# Editing a minibinder against a lytic transglycosylase-like protein

The target was the soluble lytic murein transglycosylase-like protein of Natronocella acetinitrilica, possibly a single domain of it.

Target sequence: MMAPDFPPDPSGHRPVPAHVQEQCVNYAAAQYQIHPLVLHAIAEVEGGQIGMASRNANGTYDLGVMQINTINLPLIERHFPRVGWRELVWSPCVNIAIGAWFLRRKIDEVGGDFWRGVGNYHSATPRHHNRYKRLVHDTYQRLRAERMARAAN

Starting binder sequence: MKLSKKEKAKIVLNFMENYKKFVKRQFKKKEKGNKPSGFDPSLTQEEAKSIFLEGMEVVLKAIKKGEI

Predicted starting complex, target first:
Amino acid sequence: MMAPDFPPDPSGHRPVPAHVQEQCVNYAAAQYQIHPLVLHAIAEVEGGQIGMASRNANGTYDLGVMQINTINLPLIERHFPRVGWRELVWSPCVNIAIGAWFLRRKIDEVGGDFWRGVGNYHSATPRHHNRYKRLVHDTYQRLRAERMARAAN
Amino acid sequence: MKLSKKEKAKIVLNFMENYKKFVKRQFKKKEKGNKPSGFDPSLTQEEAKSIFLEGMEVVLKAIKKGEI
């Protein structure tokens, strides 16, 4: 059950500073063996911010940078006893690490099929899964191209 | 208790080494006709490594400067 002070005030959220996100993503990528670009792409597609709790139609919330759904809180707490909704909402590196851990699980659940795991990060429902996968893939390809252009300069 | 610069650098270097081993393992799987997990299979082995390693070099420089 969520604490009585949940959700946080919606006017209090703010973007993750770019250098903080870069460091958080690099640590999470190494820890969970996920390429860092897809974590950046998911963060961009989700549009999450520090302090954000986005309400879904089914009454759950998507929390923080990676928009981690509250339906997963019991699973997260079992594996990370010190991580609750407050950490997911307010701590960008914790949020990104838990998102990477969750994505790793989704990829493993489908036998290592990378893009299917990415689609399942958002939804196993075929229509929502395919739309999400396309959005992340397109964002990922743009970020890949931008990183190649920086390296050329 | 705060970590020393040496301890922070060791953690980062261990992450870098583990990631390089992971990428090698996945590309050996790809050579055998299996798909790598954890990254887009269309990446070259060098692409799979380079963006991460560049980012971790920035972290190492910040530790050396005392910024982290």
């Amino acid at each position: 059950m969520m604490a009585p002070d949940f959700p946080p005030d919606p006017s209090g959220h703010r973007p993750v500073p770019a250098h903080v996100q870069e460091q958080c993503v690099n640590y999470a990528a190494a820890q969970y063996q996920i390429h860092p670009l897809v974590l950046h792409a998911i963060a961009e597609v989700e549009g999450g911010q520090i302090g954000m709790a986005s309400r879904n139609a089914n009454g759950t919330y998507d929390l923080g940078v990676m928009q981690i759904n509250t339906i997963n809180l019991p699973l997260i707490e079992r594996h990370f006893p010190r991580v609750g909704w407050r950490e997911l909402v307010w701590s960008p590196c914790v949020n990104i690490a838990i998102g990477a851990w969750f994505l790793r699980r989704k990829i493993d659940e489908v036998g290592g099929d990378f893009w299917r795991g990415v689609g399942n990060y958002h939804s196993a429902t075929p229509r929502h899964h395919n739309r999400y996968k396309r959005l992340v893939h397109d964002t990922y390809q743009r970020l890949r191209a931008e990183r190649m252009a920086r390296a050329a300069n | 208790m705060k970590l020393s610069k040496k301890e922070k650098a060791k953690i980062v270097l261990n992450f870098m080494e583990n990631y390089k081993k992971f990428v090698k393992r996945q590309f050996k799987k790809k050579e055998k006709g299996n798909k790598p997990s954890g990254f887009d299979p269309s990446l070259t082995q060098e692409e799979a490594k380079s963006i991460f390693l560049e980012g971790m070099e920035v972290v190492l420089k910040a530790i050396k400067k005392g910024e982290i």

Every structure and outcome here reflects how a predictive model saw the interface, and none was measured in a laboratory.

1. G55K was predicted to impair binding. In the starting design, which served as the baseline, G55 lay in the binder's second helix and just grazed target E22 and N26. With lysine, the binder could not be placed reliably. A nearby glutamate might seem to invite a positive charge, but there may have been too little room for a long side chain.

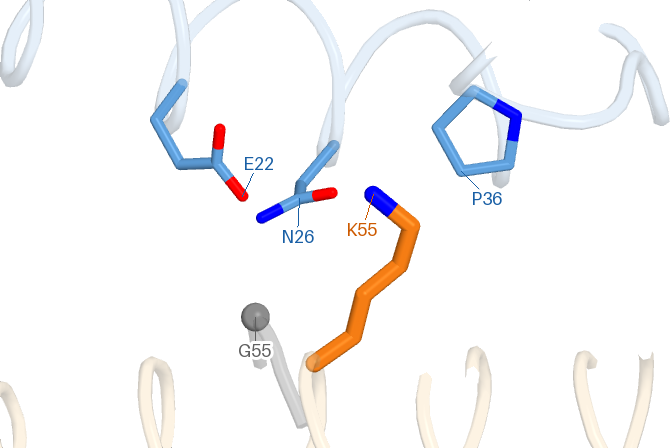
G55K on the baseline pose near target E22, N26 and P36, with the old side chain gray, the new one orange and target residues blue. Here and below, any dashes link polar atoms that lie close in one sampled model; the text counts only contacts that most of the models share.

2. With F22L, predicted affinity was lower. F22, in the binder's first helix, had rested against target Q33, and the leucine variant had no dependable docking position. Leucine kept the hydrophobic character but gave up the flat ring, which may have been a better surface for the glutamine to lie against.

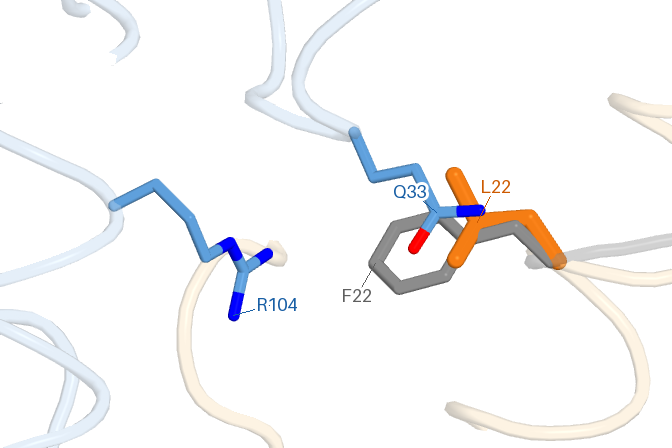
F22L overlaid on the baseline pose, with target Q33 and R104.

3. Y19L/F22W scored below the baseline. Both edits were in the binder's first helix, where Y19 had lightly brushed target A29, I34, H35 and P36, and F22 had met Q33. The pair removed one aromatic ring and enlarged the other, leaving the binder's placement uncertain. Either change could have been responsible.

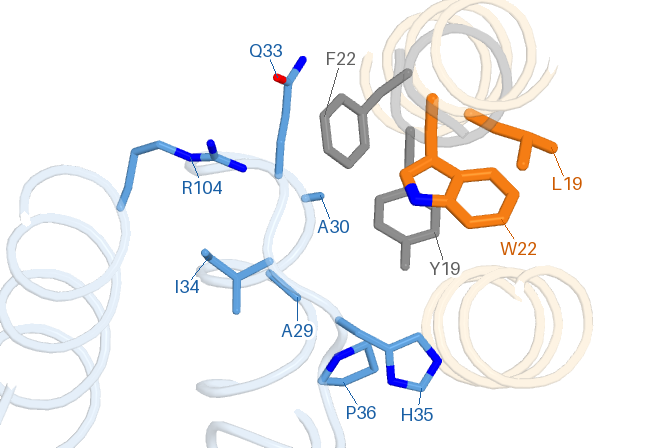
Y19L/F22W on the baseline pose, beside target A29, A30, Q33 and I34 to P36.

4. G38S weakened the modelled interaction. G38, in the loop between the binder's helices, had made a backbone-to-backbone hydrogen bond with target H35, and no well-defined complex emerged with serine. Serine has the same backbone groups, so the likely difficulty was fitting its side chain into this close approach, or adopting a conformation that comes easily to glycine.

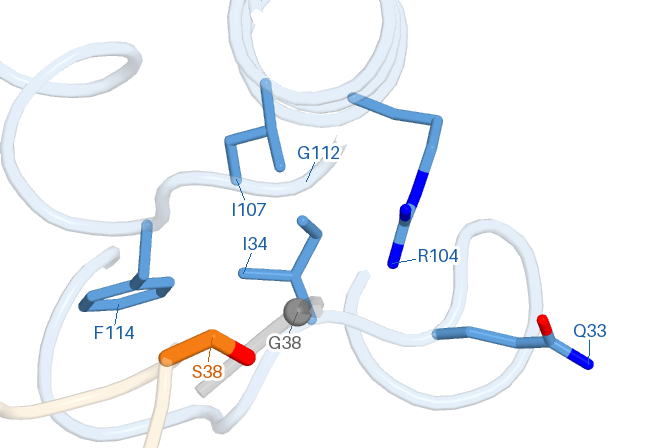
G38S on the baseline pose, with target Q33, I34, R104, I107 and F114.

5. F22K also gave lower predicted affinity. The binder's ring against target Q33 became a flexible, charged chain, and the docking became unreliable. Target R104 was nearby, but charge repulsion could not explain the earlier result with leucine. Loss of the phenyl ring's shape was the simpler inference.

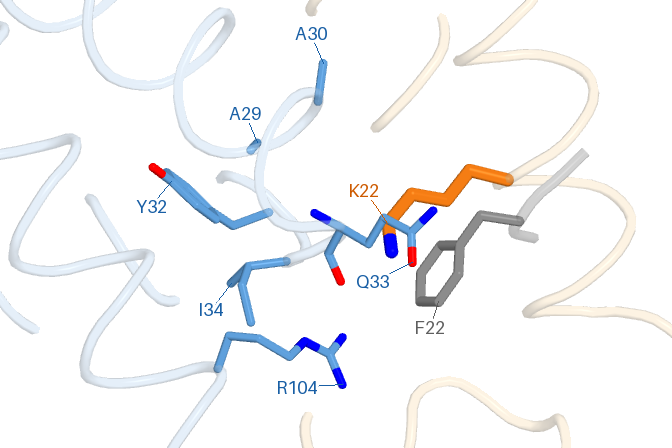
F22K superposed on the baseline pose, near target A30, Y32, Q33 and R104.

6. For L43W, the modelled interaction got weaker. L43, in the binder's connecting loop, had nestled against target H35 and R144. Tryptophan can stack on both histidine and arginine, yet this variant found no convincing position. The indole was probably too bulky for the space leucine had filled.

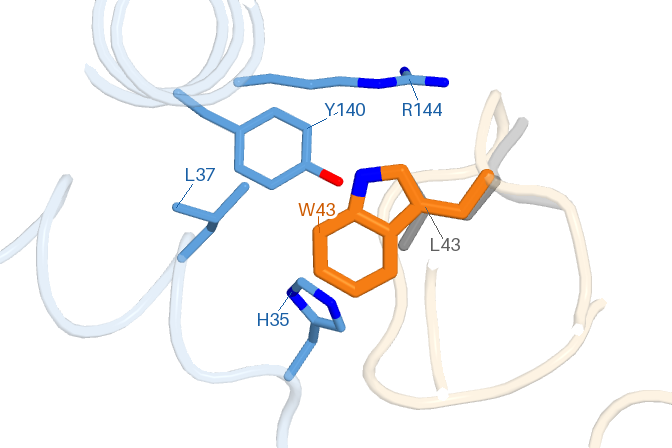
L43W on the baseline pose, among target H35, L37, Y140 and R144.

7. D40W was predicted to impair binding. The binder's loop aspartate had sat against target F114, W115 and Y140, hydrogen bonding to W115 and Y140 and forming a salt bridge with R144. The tryptophan variant could not be docked with confidence. Although the pocket was lined with aromatic rings, its indole NH, hydroxyl and guanidinium all suited a small carboxylate, whose role tryptophan could not take over.

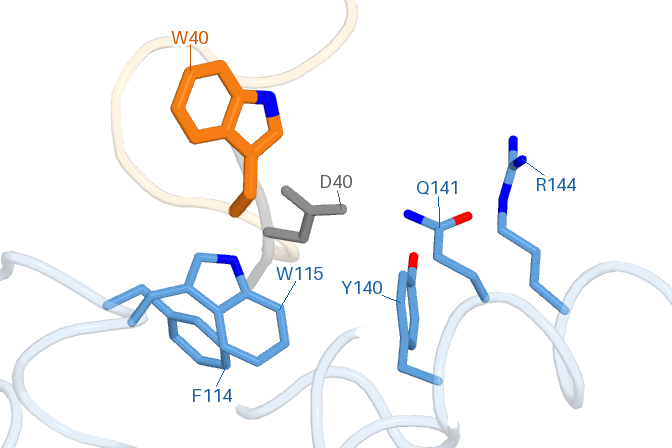
D40W with target F114, W115, Y140, Q141 and R144.

8. F52W scored below the baseline. From the binder's second helix, F52 had packed against target N26, A29, A30 and P36, whereas the tryptophan variant had no clear binding arrangement. Alanines and proline offer a firm surface with little give, so a larger ring may have pushed the binder away.

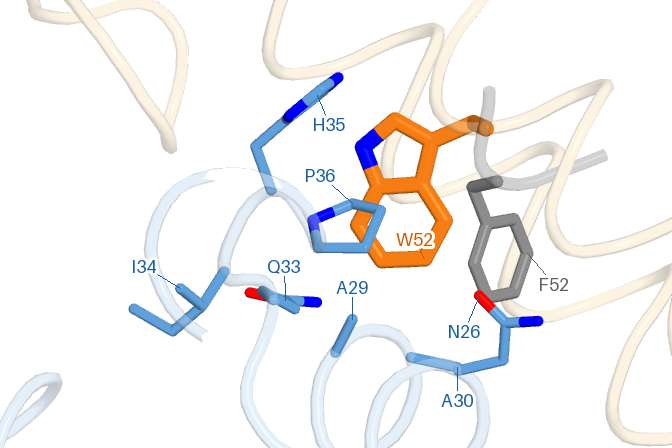
F52W laid onto the baseline pose, with target N26, A29, A30 and P36.

9. Predicted affinity fell with G38D. As with serine, replacing the loop glycine that hydrogen bonded to the backbone of target H35 left the complex poorly defined. Any attraction to nearby target R104 was apparently insufficient. A neutral and an acidic side chain faring alike pointed toward space or backbone geometry as the constraint.

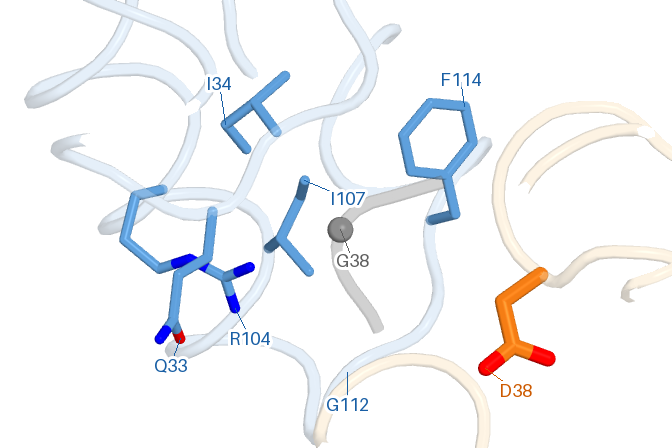
G38D on the baseline pose, near target Q33, I34, R104, I107 and F114.

10. Y19S made the modelled interaction weaker. The binder's tyrosine had only skimmed target A29 and I34 to P36, yet with serine no trustworthy placement remained. Such light contacts did not readily explain the result. The ring may also have supported the binder's own fold, which a small polar side chain would do poorly.

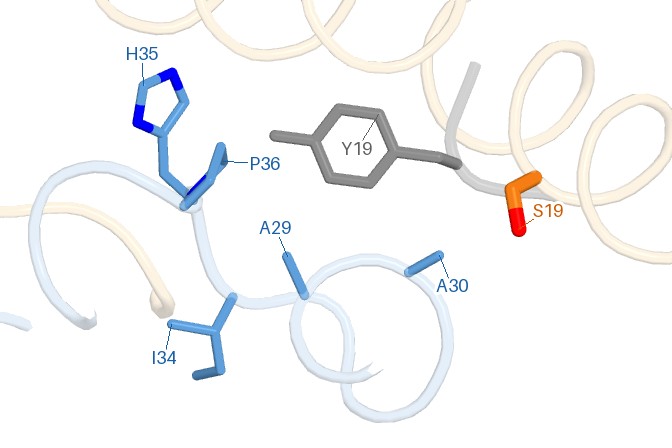
Y19S overlaid on the baseline pose, with target A29, A30, I34, H35 and P36.

11. F15I was predicted to improve binding. In the binder's first helix, F15 had lain against target Y27 and A30, and isoleucine kept only Y27. Elsewhere, binder Y19 now packed on target A30, the backbone of binder A48 hydrogen bonded to target H35, and binder E54 formed a salt bridge with target R150. The smaller side chain may have let the binder settle into a better overall fit. F15I was carried forward as the new baseline.

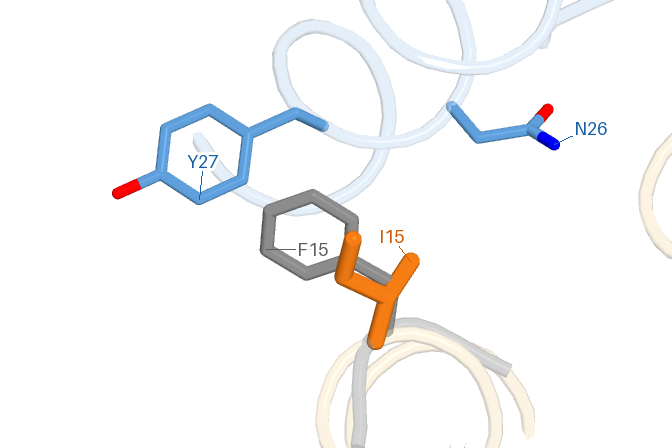
F15I beside target N26 and Y27, with the previous binder laid onto the new pose.

12. With V12A/M16F, predicted affinity was much higher. Neither V12 nor M16, both in the binder's first helix, had touched the target consistently. Now A12 grazed target Y27 and F16 packed on target A30, while binder I15 reached target A30 and Q31 and binder Y19 met Q33. Binder L43 lost its packing on target R144, binder E47 lost target M148, and the hydrogen bond from binder A48 to H35 disappeared. Better hydrophobic coverage around target A30 plausibly outweighed these losses, although neither edit was tested alone. Both joined F15I in the baseline.

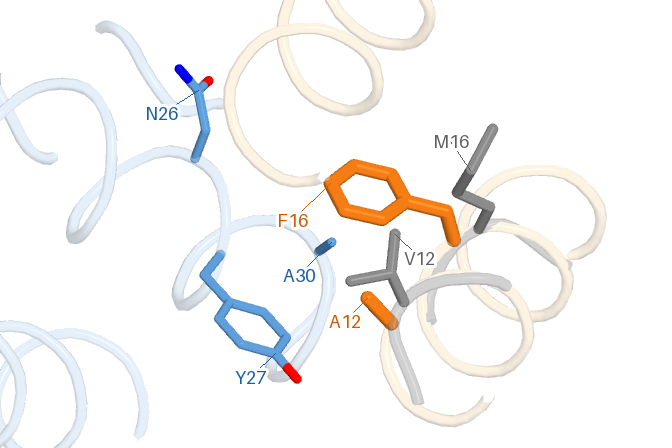
V12A/M16F with target N26, Y27 and A30, the previous binder superposed on the new pose.

13. G38Q scored far below this baseline. The binder's glycine had still made its backbone hydrogen bond to target H35, and with glutamine the docking was again unresolved. The changes in the first helix had not made this position tolerant. Serine, aspartate and glutamine together suggested that the loop had little room for any side chain here.

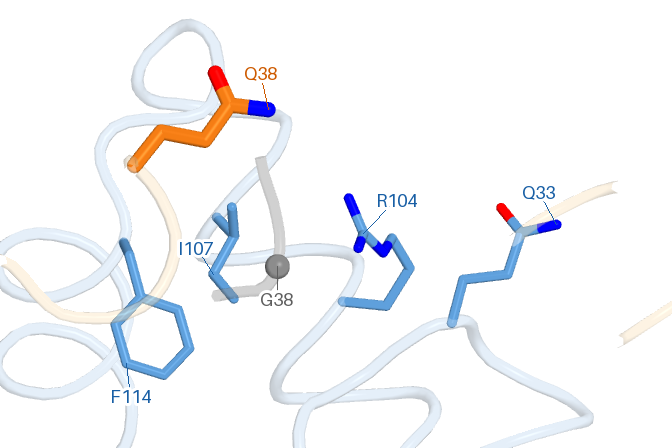
G38Q on the baseline pose, with target Q33, R104, I107 and F114.

14. V59Y weakened the modelled interaction considerably. V59, in the binder's second helix, had packed on target N26 and Y27, while tyrosine lay against Q23 instead. Binder I15 lost target A30 and Q31, and binder F16 lost A30. New packing of binder Y19 on target P36, L43 on R144 and E47 on M148 did not compensate. The large ring seemed to shift the binder, loosening the first helix from the target.

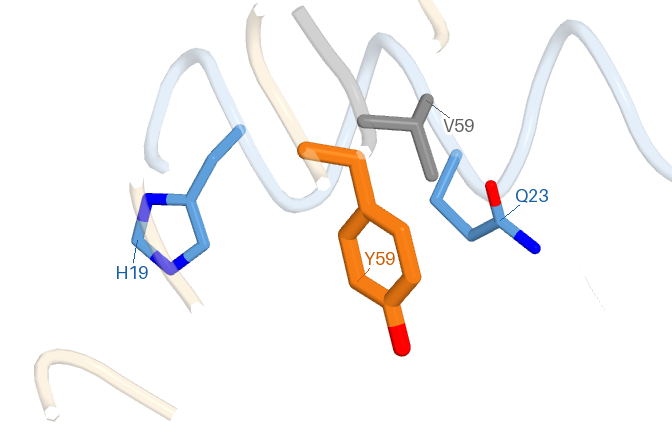
V59Y near target H19 and Q23, with the baseline binder laid onto the new pose.

15. E47Y/V59Q was predicted to impair binding severely. In the binder's second helix, E47 had formed a salt bridge with target R144, and V59 had fitted against target N26 and Y27. The variant lacked a credible docked arrangement. It gave up both a complementary charge and a compact hydrophobic side chain, and their separate costs could not be told apart.

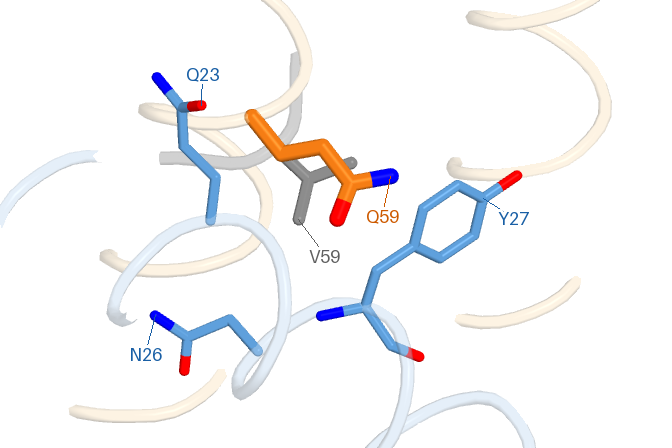
V59Q on the baseline pose, with target Q23, N26 and Y27.

16. For V59Y/E67F, predicted affinity was far lower. Binder Y59 again traded target N26 and Y27 for Q23. E67, in the binder's tail, had hydrogen bonded to Q23, but phenylalanine made no lasting contact. Binder I15 also lost target Q31, S50 its hydrogen bond to R147, and V58 its packing on Q23, while binder L43 regained R144. Since V59Y alone had already produced a large drop, the effect of E67F remained unclear.

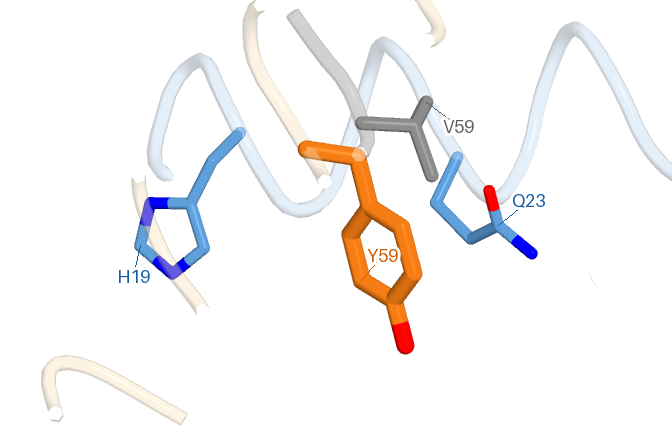
V59Y beside target H19 and Q23, the baseline binder superposed on the new pose.

17. Y19L/F22L scored well below the baseline. Binder Y19 by now packed on target A30 and Q33 and hydrogen bonded to the backbone of I34, and binder F22 also lay against Q33. With leucine at both positions, the binder's location became uncertain. Leucine could supply neither the flat rings nor the tyrosine hydroxyl, though F22L alone had been unfavorable earlier and might account for much of the loss.

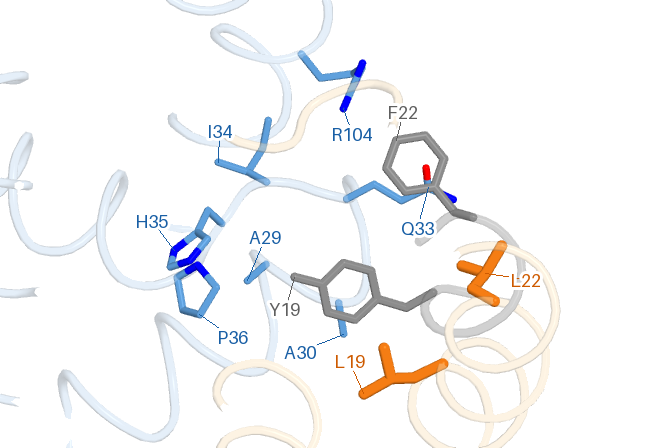
Y19L/F22L with target A29, A30, Q33, I34, H35, P36 and R104.

18. The modelled interaction got much weaker with I51R/E67D. I51, in the binder's second helix, had packed against target H35, P36 and R147, and binder E67 had hydrogen bonded to target Q23. No reliable complex was obtained for the variant. Arginine would bring a long, positive side chain close to target R144 and R147, and the shorter aspartate might not reach Q23. The first seemed the more disruptive change, but the trial did not separate them.

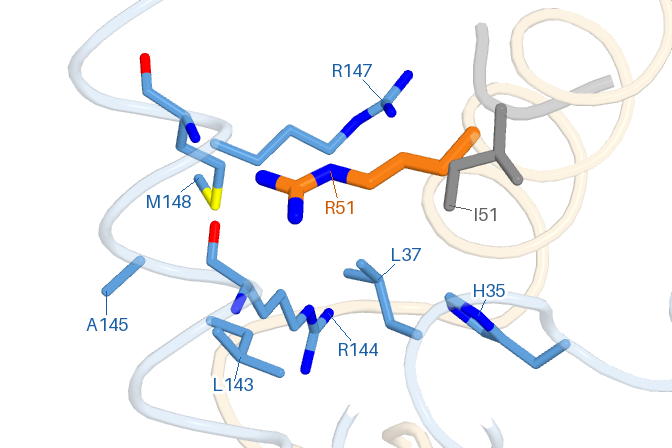
I51R on the baseline pose, near target H35, L37, R144, R147 and M148.

The best design overall came from trial 12 and carried V12A/F15I/M16F. It was predicted to bind far better than the starting design, with a confidently modelled interface.

Final binder sequence: MKLSKKEKAKIALNIFENYKKFVKRQFKKKEKGNKPSGFDPSLTQEEAKSIFLEGMEVVLKAIKKGEI

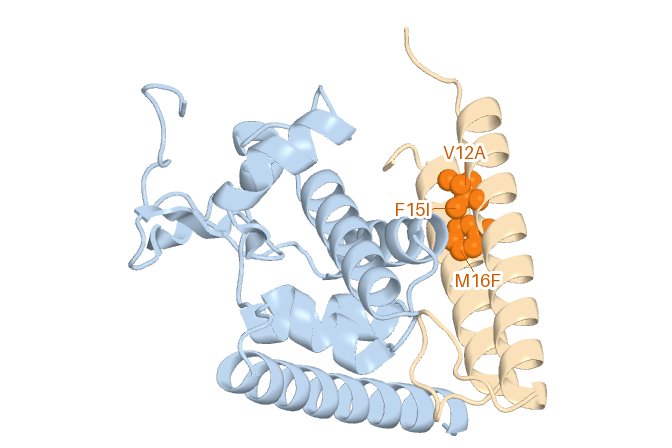
The whole final complex, with the target pale blue, the binder pale orange and side chains that differ from the start as orange spheres.

Against target Y27, A30 and Q31, the predictions favored a fitted hydrophobic surface on the binder's first helix: isoleucine at position 15, with A12 and F16 as a pair. Beside it, they favored keeping binder Y19 and F22, whose rings covered target Q33, with the tyrosine also hydrogen bonding to the backbone of I34.

In the binder's loop, the preferred arrangement had G38 against the backbone of target H35, a medium-sized hydrophobic L43 beside that histidine, and the small carboxylate of D40 engaging target W115, Y140 and R144. Along the binder's second helix, I51 covered target H35 and P36, and the compact V59 met N26 and Y27. Binder E47 and E54 complemented target R144 and R147, although neither was tested by itself.

The predictions argued against replacing the binder's glycines at 38 and 55, removing the rings at 19 and 22, or putting larger aromatics at 40, 43, 52 and 59. A positive charge at 51, near the target's arginines, also looked unfavorable, though only in a paired edit. Overall, they favored closely fitted packing around target A30 with the loop's polar contacts left intact.